User: The target is a VWA domain-containing protein from Nocardioides, possibly just one domain of it. Where does the nanobody sit?

Target: LAASASHAALWGRTNYGRVFTKFAEQHADALGPKTTLLILGDARSNYSDLHEDTLKQLAGSVKRSFWLNPEHERNWGTGDSAAPTYGEIVRMIECRNLNQLSEFVHELAW

Starting nanobody: QVQLVESGGRLVQTGGSLRLSCAASGDTSNALTMGWFRQAPGKEREFVAAIDLSSGTTYYADSVAGRFTISRDNAKNTVALQMNSLKPEDTAIYYCAAPSSISPLIFVIYWGQGTQVTVSS

Predicted starting complex, target first:
């Protein structure tokens, strides 16, 4: 899980709307009422179409969903950050270091 | 989709031992780890132990280190939790979990239904 989070942090800015629509098209059957959906990324969209309805669809298909964001919460909503918008749909959690990741593992426990 | 089924939970005395098992079925090819969480009544669910499916590296919560051992059995689709020196504080529902990487940036965590472990004094 930690290694996967590190890989996500290396990707930089992403067209999140496209990620969500591709996932919905290709992997919707991976989701179910006993699953947790976890999204990694800084939510910086480079002003692309956000596809909020698709994200709502994905979140509604699972028991719980979380978004781990490696940016400091003070920077959410600055520039091309869609963190406030996506955060209304999926619980957005600041995860900048190993201590915060450890705290998130505790949150997975409920 | 991955289905996880836990087994082995029962009532044991303080100082006793118990082995839990978690069987995974379905498409397990994307699973990164398998592990155990537990939830005591009125408490938050907490991490117990995990095993990385590629490396075999094991991880334990401080509260169980030295007493619990996680392992894969020969079938690879089953993990076990050997619990020794059990204490009343270990009483909980134990849940199996399998975090899986489905696509870049998106992970899905599959959960089992849980198995009850009760440790009497």
């Amino acid at each position: 899980l930690a290694a996967s989070a590190s890989h996500a942090a290396l990707w930089g800015r992403t067209n999140y709307g496209r990620v969500f629509t591709k996932f919905a098209e290709q992997h919707a059957d991976a989701l179910g009422p006993k699953t947790t959906l976890l999204i990694l990324g800084d939510a910086r969209s480079n002003y692309s179409d956000l596809h909020e309805d698709t994200l709502k669809q994905l979140a509604g298909s699972v028991k719980r969903s979380f978004w781990l964001n490696p940016e400091h919460e003070r920077n959410w909503g600055t520039g091309d950050s869609a963190a406030p918008t996506y955060g209304e749909i999926v619980r957005m959690i600041e995860c900048r270091n190993l201590n915060q990741l450890s705290e998130f593992v505790h949150e997975l426990a409920w | 989709q991955v289905q996880l089924v836990e087994s082995g939970g029962r009532l044991v005395q303080t100082g006793g031992s118990l082995r839990l098992s978690c069987a995974a079925s379905g498409d397990t090819s994307n699973a990164l780890t398998m592990g155990w969480f537990r939830q005591a009544p009125g408490k938050e669910r907490e991490f117990v132990a995990a095993i990385d499916l590629s490396s075999g590296t094991t991880y334990y919560a401080d509260s169980v280190a030295g007493r619990f051992t996680i392992s894969r059995d020969n079938a690879k689709n089953t993990v076990a939790l050997q619990m020794n020196s059990l204490k009343p504080e270990d009483t909980a529902i134990y849940y199996c979990a399998a975090p899986s990487s489905i696509s870049p940036l998106i992970f899905v965590i599959y959960w089992g239904q849980g198995t009850q472990v009760t440790v009497s004094s």

Expert: The site spans the target's strand from Thr36 to Leu40, neighbouring helical residues including Phe23, His27 and Ala30, and the C-terminal region. All structures and outcomes here are computed, not measured. Numbering runs sequentially along each chain, without an antibody scheme.

The nanobody's CDR3 loop pairs with that strand: its Leu105, Phe107 and Ile109 make backbone hydrogen bonds with target Leu40, Leu38 and Thr36, respectively.

User: What happens with glycine in place of the nanobody's Ile102 and valine in place of Ile109?

Expert: The modelled interface deteriorates. Ile102 rests against target Phe23, His27 and Ala30, whereas glycine only grazes His27. Val109 keeps the backbone bond but loses packing against target Thr36 and Leu108. Both edits remove nonpolar surface, so either could be responsible.

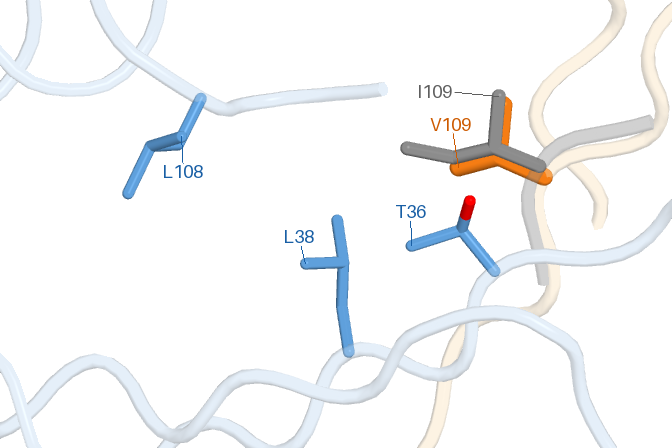
Valine in place of Ile109 near target Thr36, Leu38 and Leu108, with the old side chain gray, the new one orange and target residues blue. The close-ups each come from a single predicted structure, whose polar contacts are dashed; the text goes by what most predictions agree on, which may be fewer bonds.

User: And tyrosine in place of Phe107, with phenylalanine in place of Val108?

Expert: This variant comes out far behind in the prediction. Originally, Phe107 lies against target Ser4, Leu38 and Leu40, and Val108 against target Thr35; now no reliable pose emerges. A buried hydroxyl or crowding along the strand might be the cause.

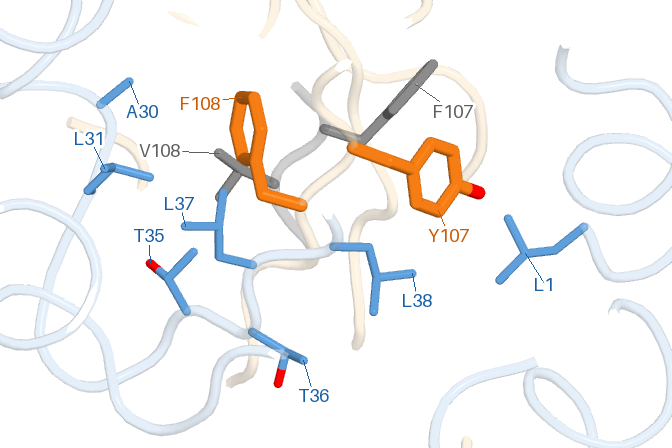
Tyrosine in place of Phe107 and phenylalanine in place of Val108, beside target Thr35 to Leu38.

User: What about tyrosine in place of Ile109?

Expert: That is predicted to weaken binding greatly. Isoleucine fits against target Thr36 and Leu108, but with tyrosine the nanobody cannot be placed confidently. The spot probably suits a compact hydrocarbon better than a long, polar-tipped ring.

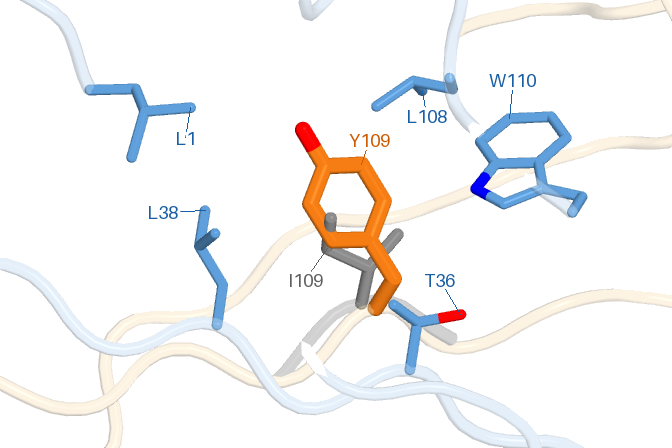
Tyrosine in place of Ile109, near target Thr36, Leu38 and Leu108.

User: Alanine in place of Val108, with glycine in place of Tyr110?

Expert: The modelled interface deteriorates sharply. Both original residues touch target Thr35, and Tyr110 also hydrogen-bonds to the backbone of target Ala30. The variant has no dependable pose. Losing the tyrosine is a plausible cause, though the edits are not separated.

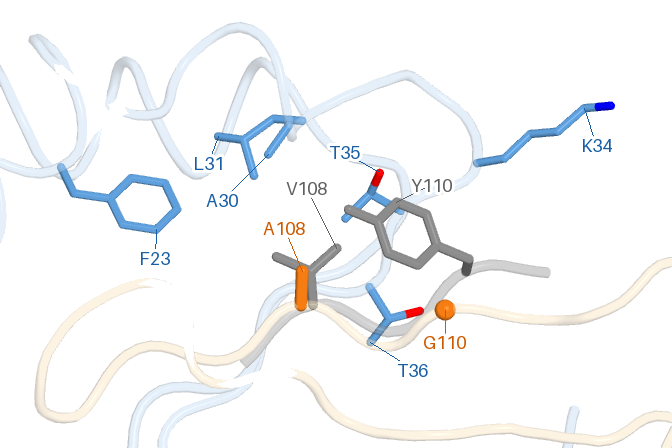
Alanine in place of Val108 and glycine in place of Tyr110, near target Ala30 and Thr35.

User: Glycine in place of Ser103, with methionine in place of Tyr110?

Expert: In the prediction, this falls far behind, and its placement is uncertain. Ser103 only brushes target Phe23 and His27. Methionine lacks tyrosine's ring and hydroxyl, which may matter beside target Thr35 and Ala30, while glycine could also loosen the loop.

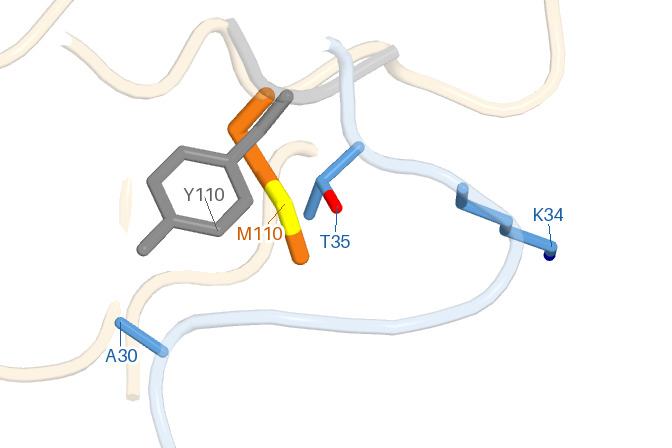
Methionine in place of Tyr110, near target Ala30, Lys34 and Thr35.

User: Glutamate in place of Ile102, with lysine in place of Ser103?

Expert: Binding is predicted to weaken greatly, with no trustworthy pose. The pair brings charges to the patch around target Phe23 and His27 that Ile102 covers, and burying them there is probably costly.

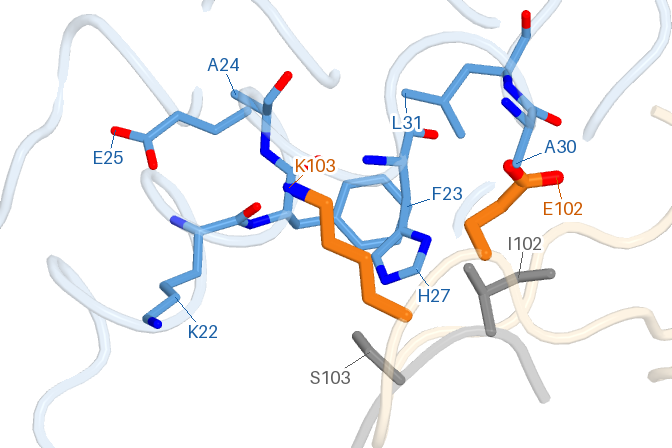
Glutamate in place of Ile102 and lysine in place of Ser103, overlaid on the earlier pose near target Phe23 and His27.

User: Arginine in place of Asp52?

Expert: The modelled interface improves, and Arg52 enters the working design. Neither side chain at this CDR2 position touches the target consistently, so the contacts do not explain the gain.

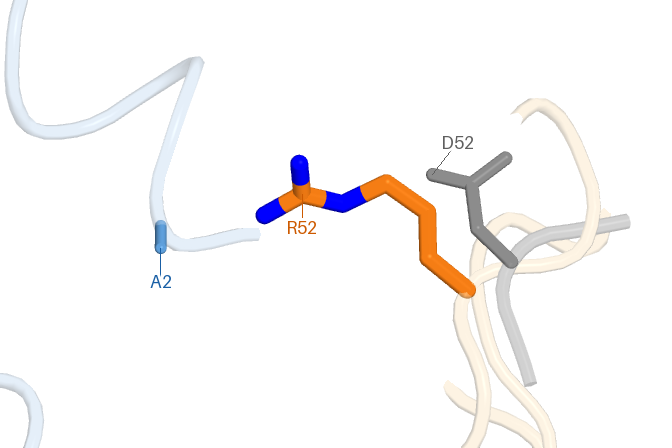
Arginine in place of Asp52, with target Ala2.

User: Tyrosine in place of Leu105, with leucine in place of Ile109?

Expert: The prediction puts this behind the working design. Where Leu105 meets target Thr14, tyrosine also reaches Ala9, Tyr16 and Val19. Leu109 trades target Leu108 for Leu38. Both backbone bonds survive, but the pose shifts: binder Thr33 gains hydrogen bonds while binder Arg45, Ile102 and Phe107 lose some packing. The added contacts may come at the expense of overall fit.

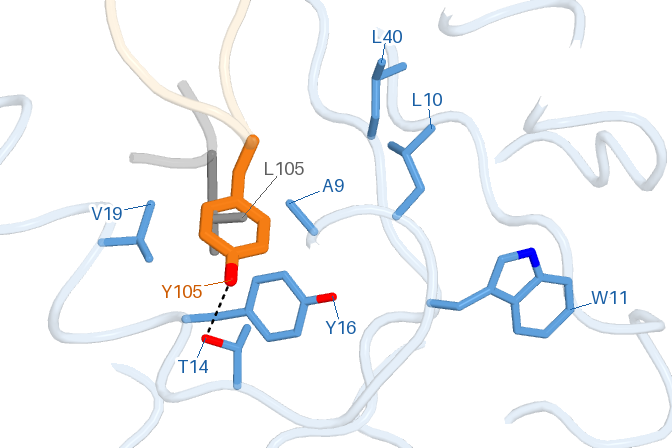
Tyrosine in place of Leu105, near target Ala9, Thr14, Tyr16 and Val19.

User: Leucine in place of Pro99, with glycine in place of Leu105?

Expert: This pair is predicted to strengthen binding, and both edits are kept. Pro99 has no stable contact, whereas leucine reaches target Phe104, a natural hydrophobic partner. Gly105 gives up target Thr14 but retains the backbone bond to Leu40. Binder Phe37 also meets target Val105. The new nonpolar packing may explain the gain, but neither edit can be credited alone.

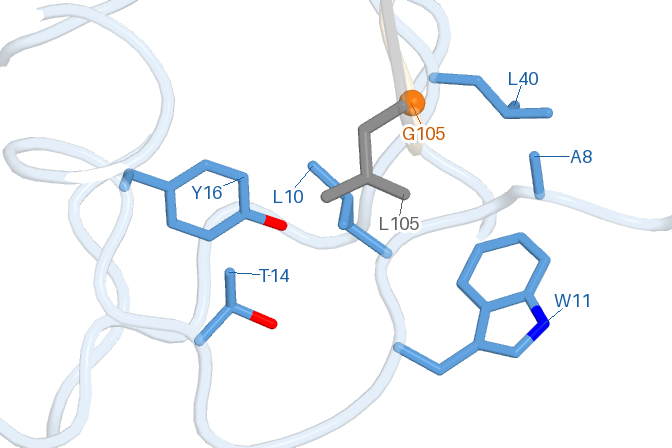
Glycine in place of Leu105, near target Ala8, Thr14 and Leu40.

User: Aspartate in place of Gly105?

Expert: The modelled interface deteriorates. The backbone bond to target Leu40 persists, but the nanobody moves and its Phe107 loses packing against target Leu38. A carboxylate may be awkward in these largely nonpolar surroundings.

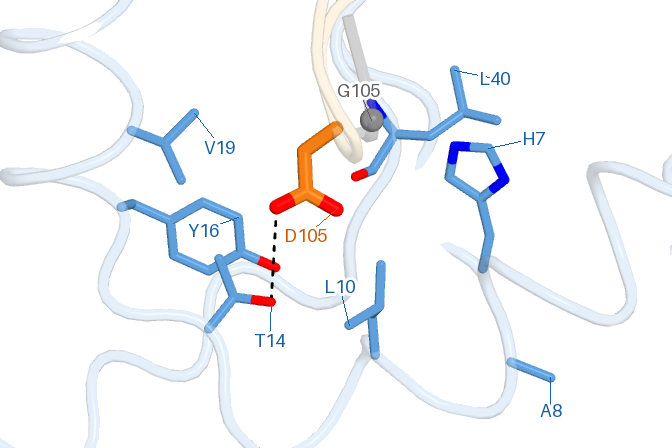
Aspartate in place of Gly105, near target Ala8, Leu10, Val19 and Leu40.

User: Tyrosine in place of Ser101, with alanine in place of Val108?

Expert: This comes out ahead in the prediction and becomes the working design. Ser101 has no lasting contact, while tyrosine settles against target Ala8. Alanine only skims target Thr35, where valine packs. Elsewhere, binder Phe37 gains target Ala109, and binder Leu99 gains target Leu101. Either edit may contribute. Since alanine is tolerated here, its earlier pairing more likely suffers from losing Tyr110.

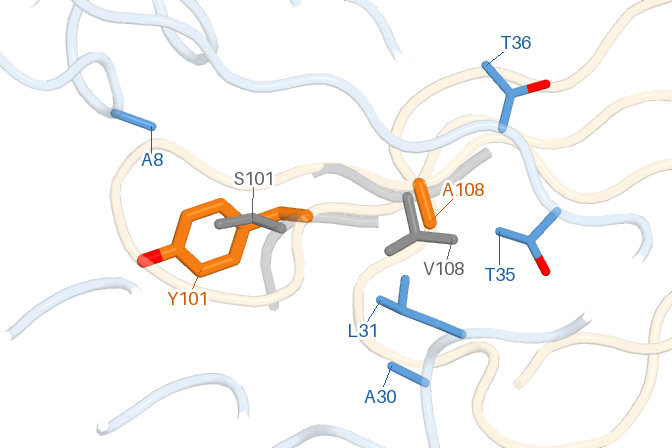
Tyrosine in place of Ser101 and alanine in place of Val108, with target Ala8, Thr35 and Thr36.

User: Leucine in place of Tyr59, with proline in place of Gly105?

Expert: Predicted binding weakens greatly. Leucine loses Tyr59's contact with target Ser102. Gly105 now makes backbone bonds with target Ala8 and Leu40; proline touches target Val19 but drops the Ala8 bond, plausibly because it has no amide hydrogen. Binder Phe37, Phe47 and Leu99 also lose packing, and the blame may be shared.

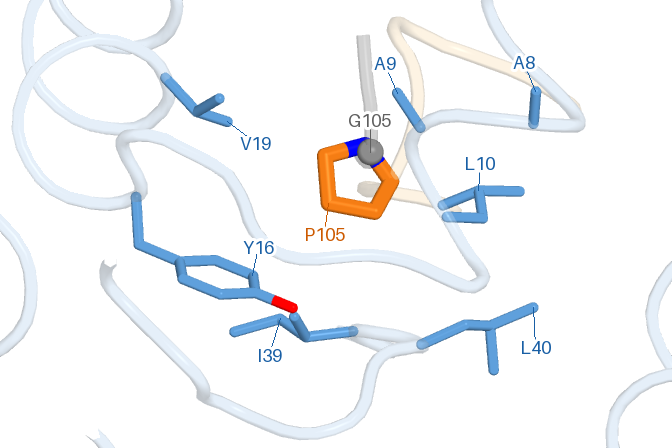
Proline in place of Gly105, near target Ala8, Val19 and Leu40.

User: Phenylalanine in place of Arg52, with glycine in place of Ile106?

Expert: The variant lands far behind in the prediction, without a reliable pose. Arg52 hardly reaches target Leu1, whereas Ile106 leans on target Phe23. Removing that hydrophobic support is a likely cause, though losing arginine may matter too.

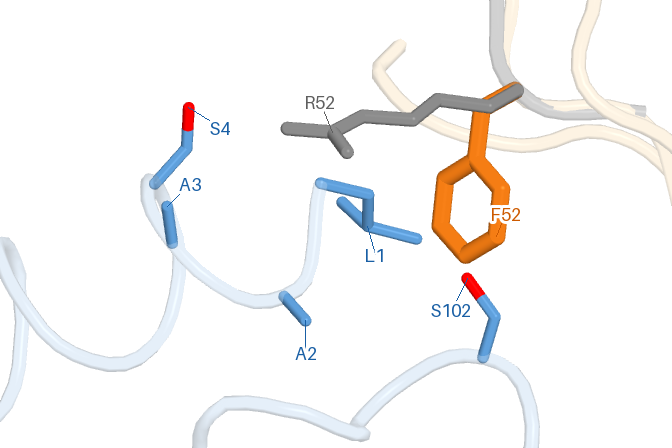
Phenylalanine in place of Arg52, overlaid on the earlier pose near target Leu1 to Ser4.

User: Threonine in place of Ile109?

Expert: The modelled interface deteriorates severely. Isoleucine sits against target Thr36 and Leu38, and with threonine no convincing arrangement appears. Both are beta-branched and suit strands, so isoleucine's nonpolar bulk seems to be what counts.

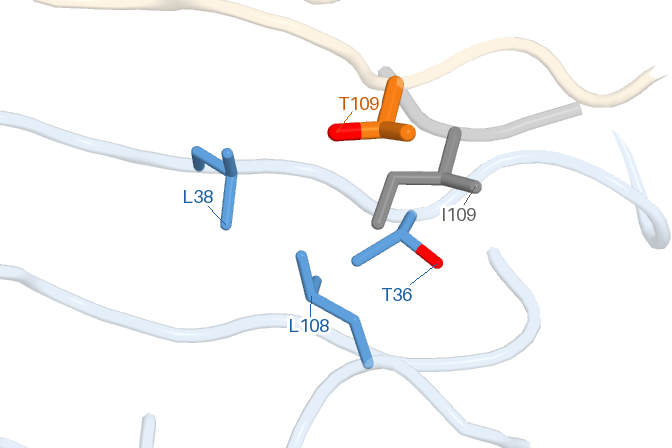
Threonine in place of Ile109, near target Thr36, Leu38 and Leu108.

User: Histidine in place of Tyr101, with valine in place of Ile106?

Expert: Together they are predicted to weaken binding greatly. Valine still touches target Phe23, but histidine loses tyrosine's contact with target Ala8, and binder Gly105 loses its bond to that residue. Tyrosine may brace this part of the loop, although the shorter valine could also contribute.

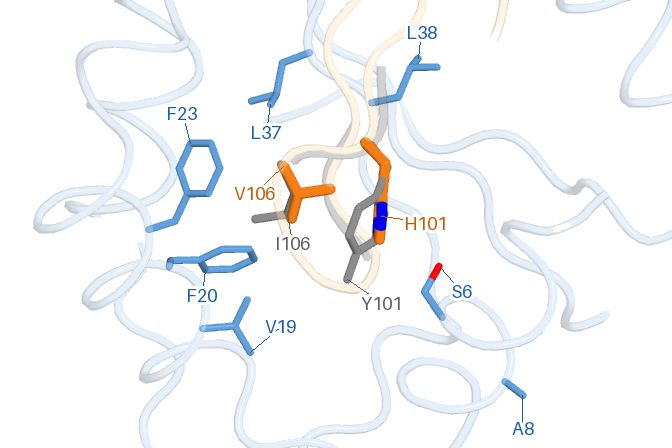
Histidine in place of Tyr101 and valine in place of Ile106, with target Ala8 and Phe23.

User: Lysine in place of Thr33?

Expert: The prediction is essentially unchanged, so the working design keeps threonine. This CDR1 residue lightly touches target Leu1 and Ser102, while lysine packs against Ser102 and hydrogen-bonds to it. The cost of immobilising and desolvating lysine may cancel that gain.

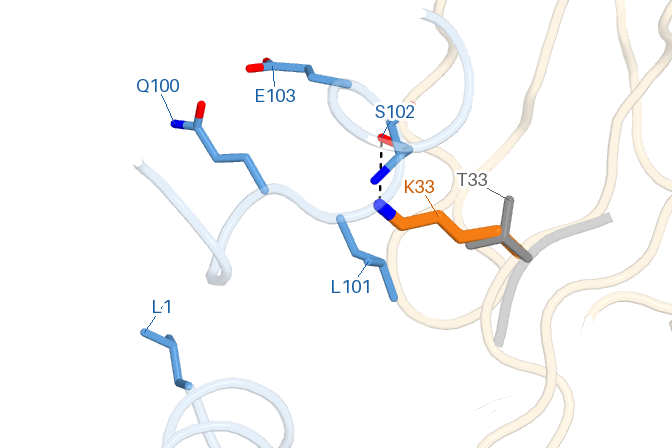
Lysine in place of Thr33, near target Leu1 and Ser102.

User: Tryptophan in place of Leu32, with leucine in place of Ala108?

Expert: This comes out far behind in the prediction. Tryptophan loses most of Leu32's contact with target Leu1. The new leucine reaches target Ala30, Leu31, Thr35 and Leu37, well beyond alanine's range, yet binder Phe47, Leu99 and Ile102 lose packing. Bulk at either position may lever other parts of the interface apart.

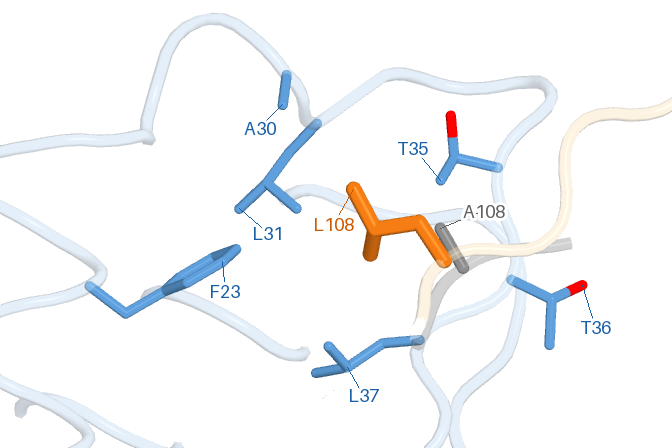
Leucine in place of Ala108, near target Ala30, Leu31, Thr35 and Leu37.

User: Which design is best overall?

Expert: The one with arginine in place of Asp52, leucine in place of Pro99, tyrosine in place of Ser101, glycine in place of Leu105 and alanine in place of Val108. It comes out far ahead of the start in the prediction, with a confidently modelled interface.

Its sequence: QVQLVESGGRLVQTGGSLRLSCAASGDTSNALTMGWFRQAPGKEREFVAAIRLSSGTTYYADSVAGRFTISRDNAKNTVALQMNSLKPEDTAIYYCAALSYISPGIFAIYWGQGTQVTVSS

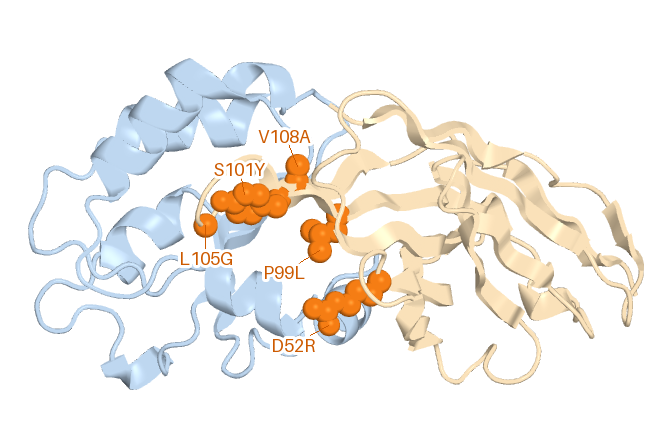
The final complex, with the target pale blue, the nanobody pale orange and side chains that differ from the start as orange spheres.

User: What does this target want from a binder?

Expert: The predictions favor a CDR3 whose positions 105, 107 and 109 pair with the target's strand, with nonpolar Phe107 and Ile109 against target Leu38. They favor isoleucines at 102 and 106 over target Phe23, and tyrosine at 110 beside target Ala30 and Thr35. Binder Leu99 and framework Phe37 and Phe47 cover the target's C-terminal region, while binder Tyr101 meets target Ala8. Small residues suit binder positions 105 and 108, and arginine is preferred to aspartate at 52 for unclear reasons.

They disfavor tyrosine or threonine at binder position 109 and aspartate at 105. Less certainly, because the edits come in pairs, they disfavor proline at 105, charges at 102 and 103, bulk at 108, and stripping the side chains from 102, 106 or 110. Extra local contacts appear not to pay when they unseat the rest of the interface.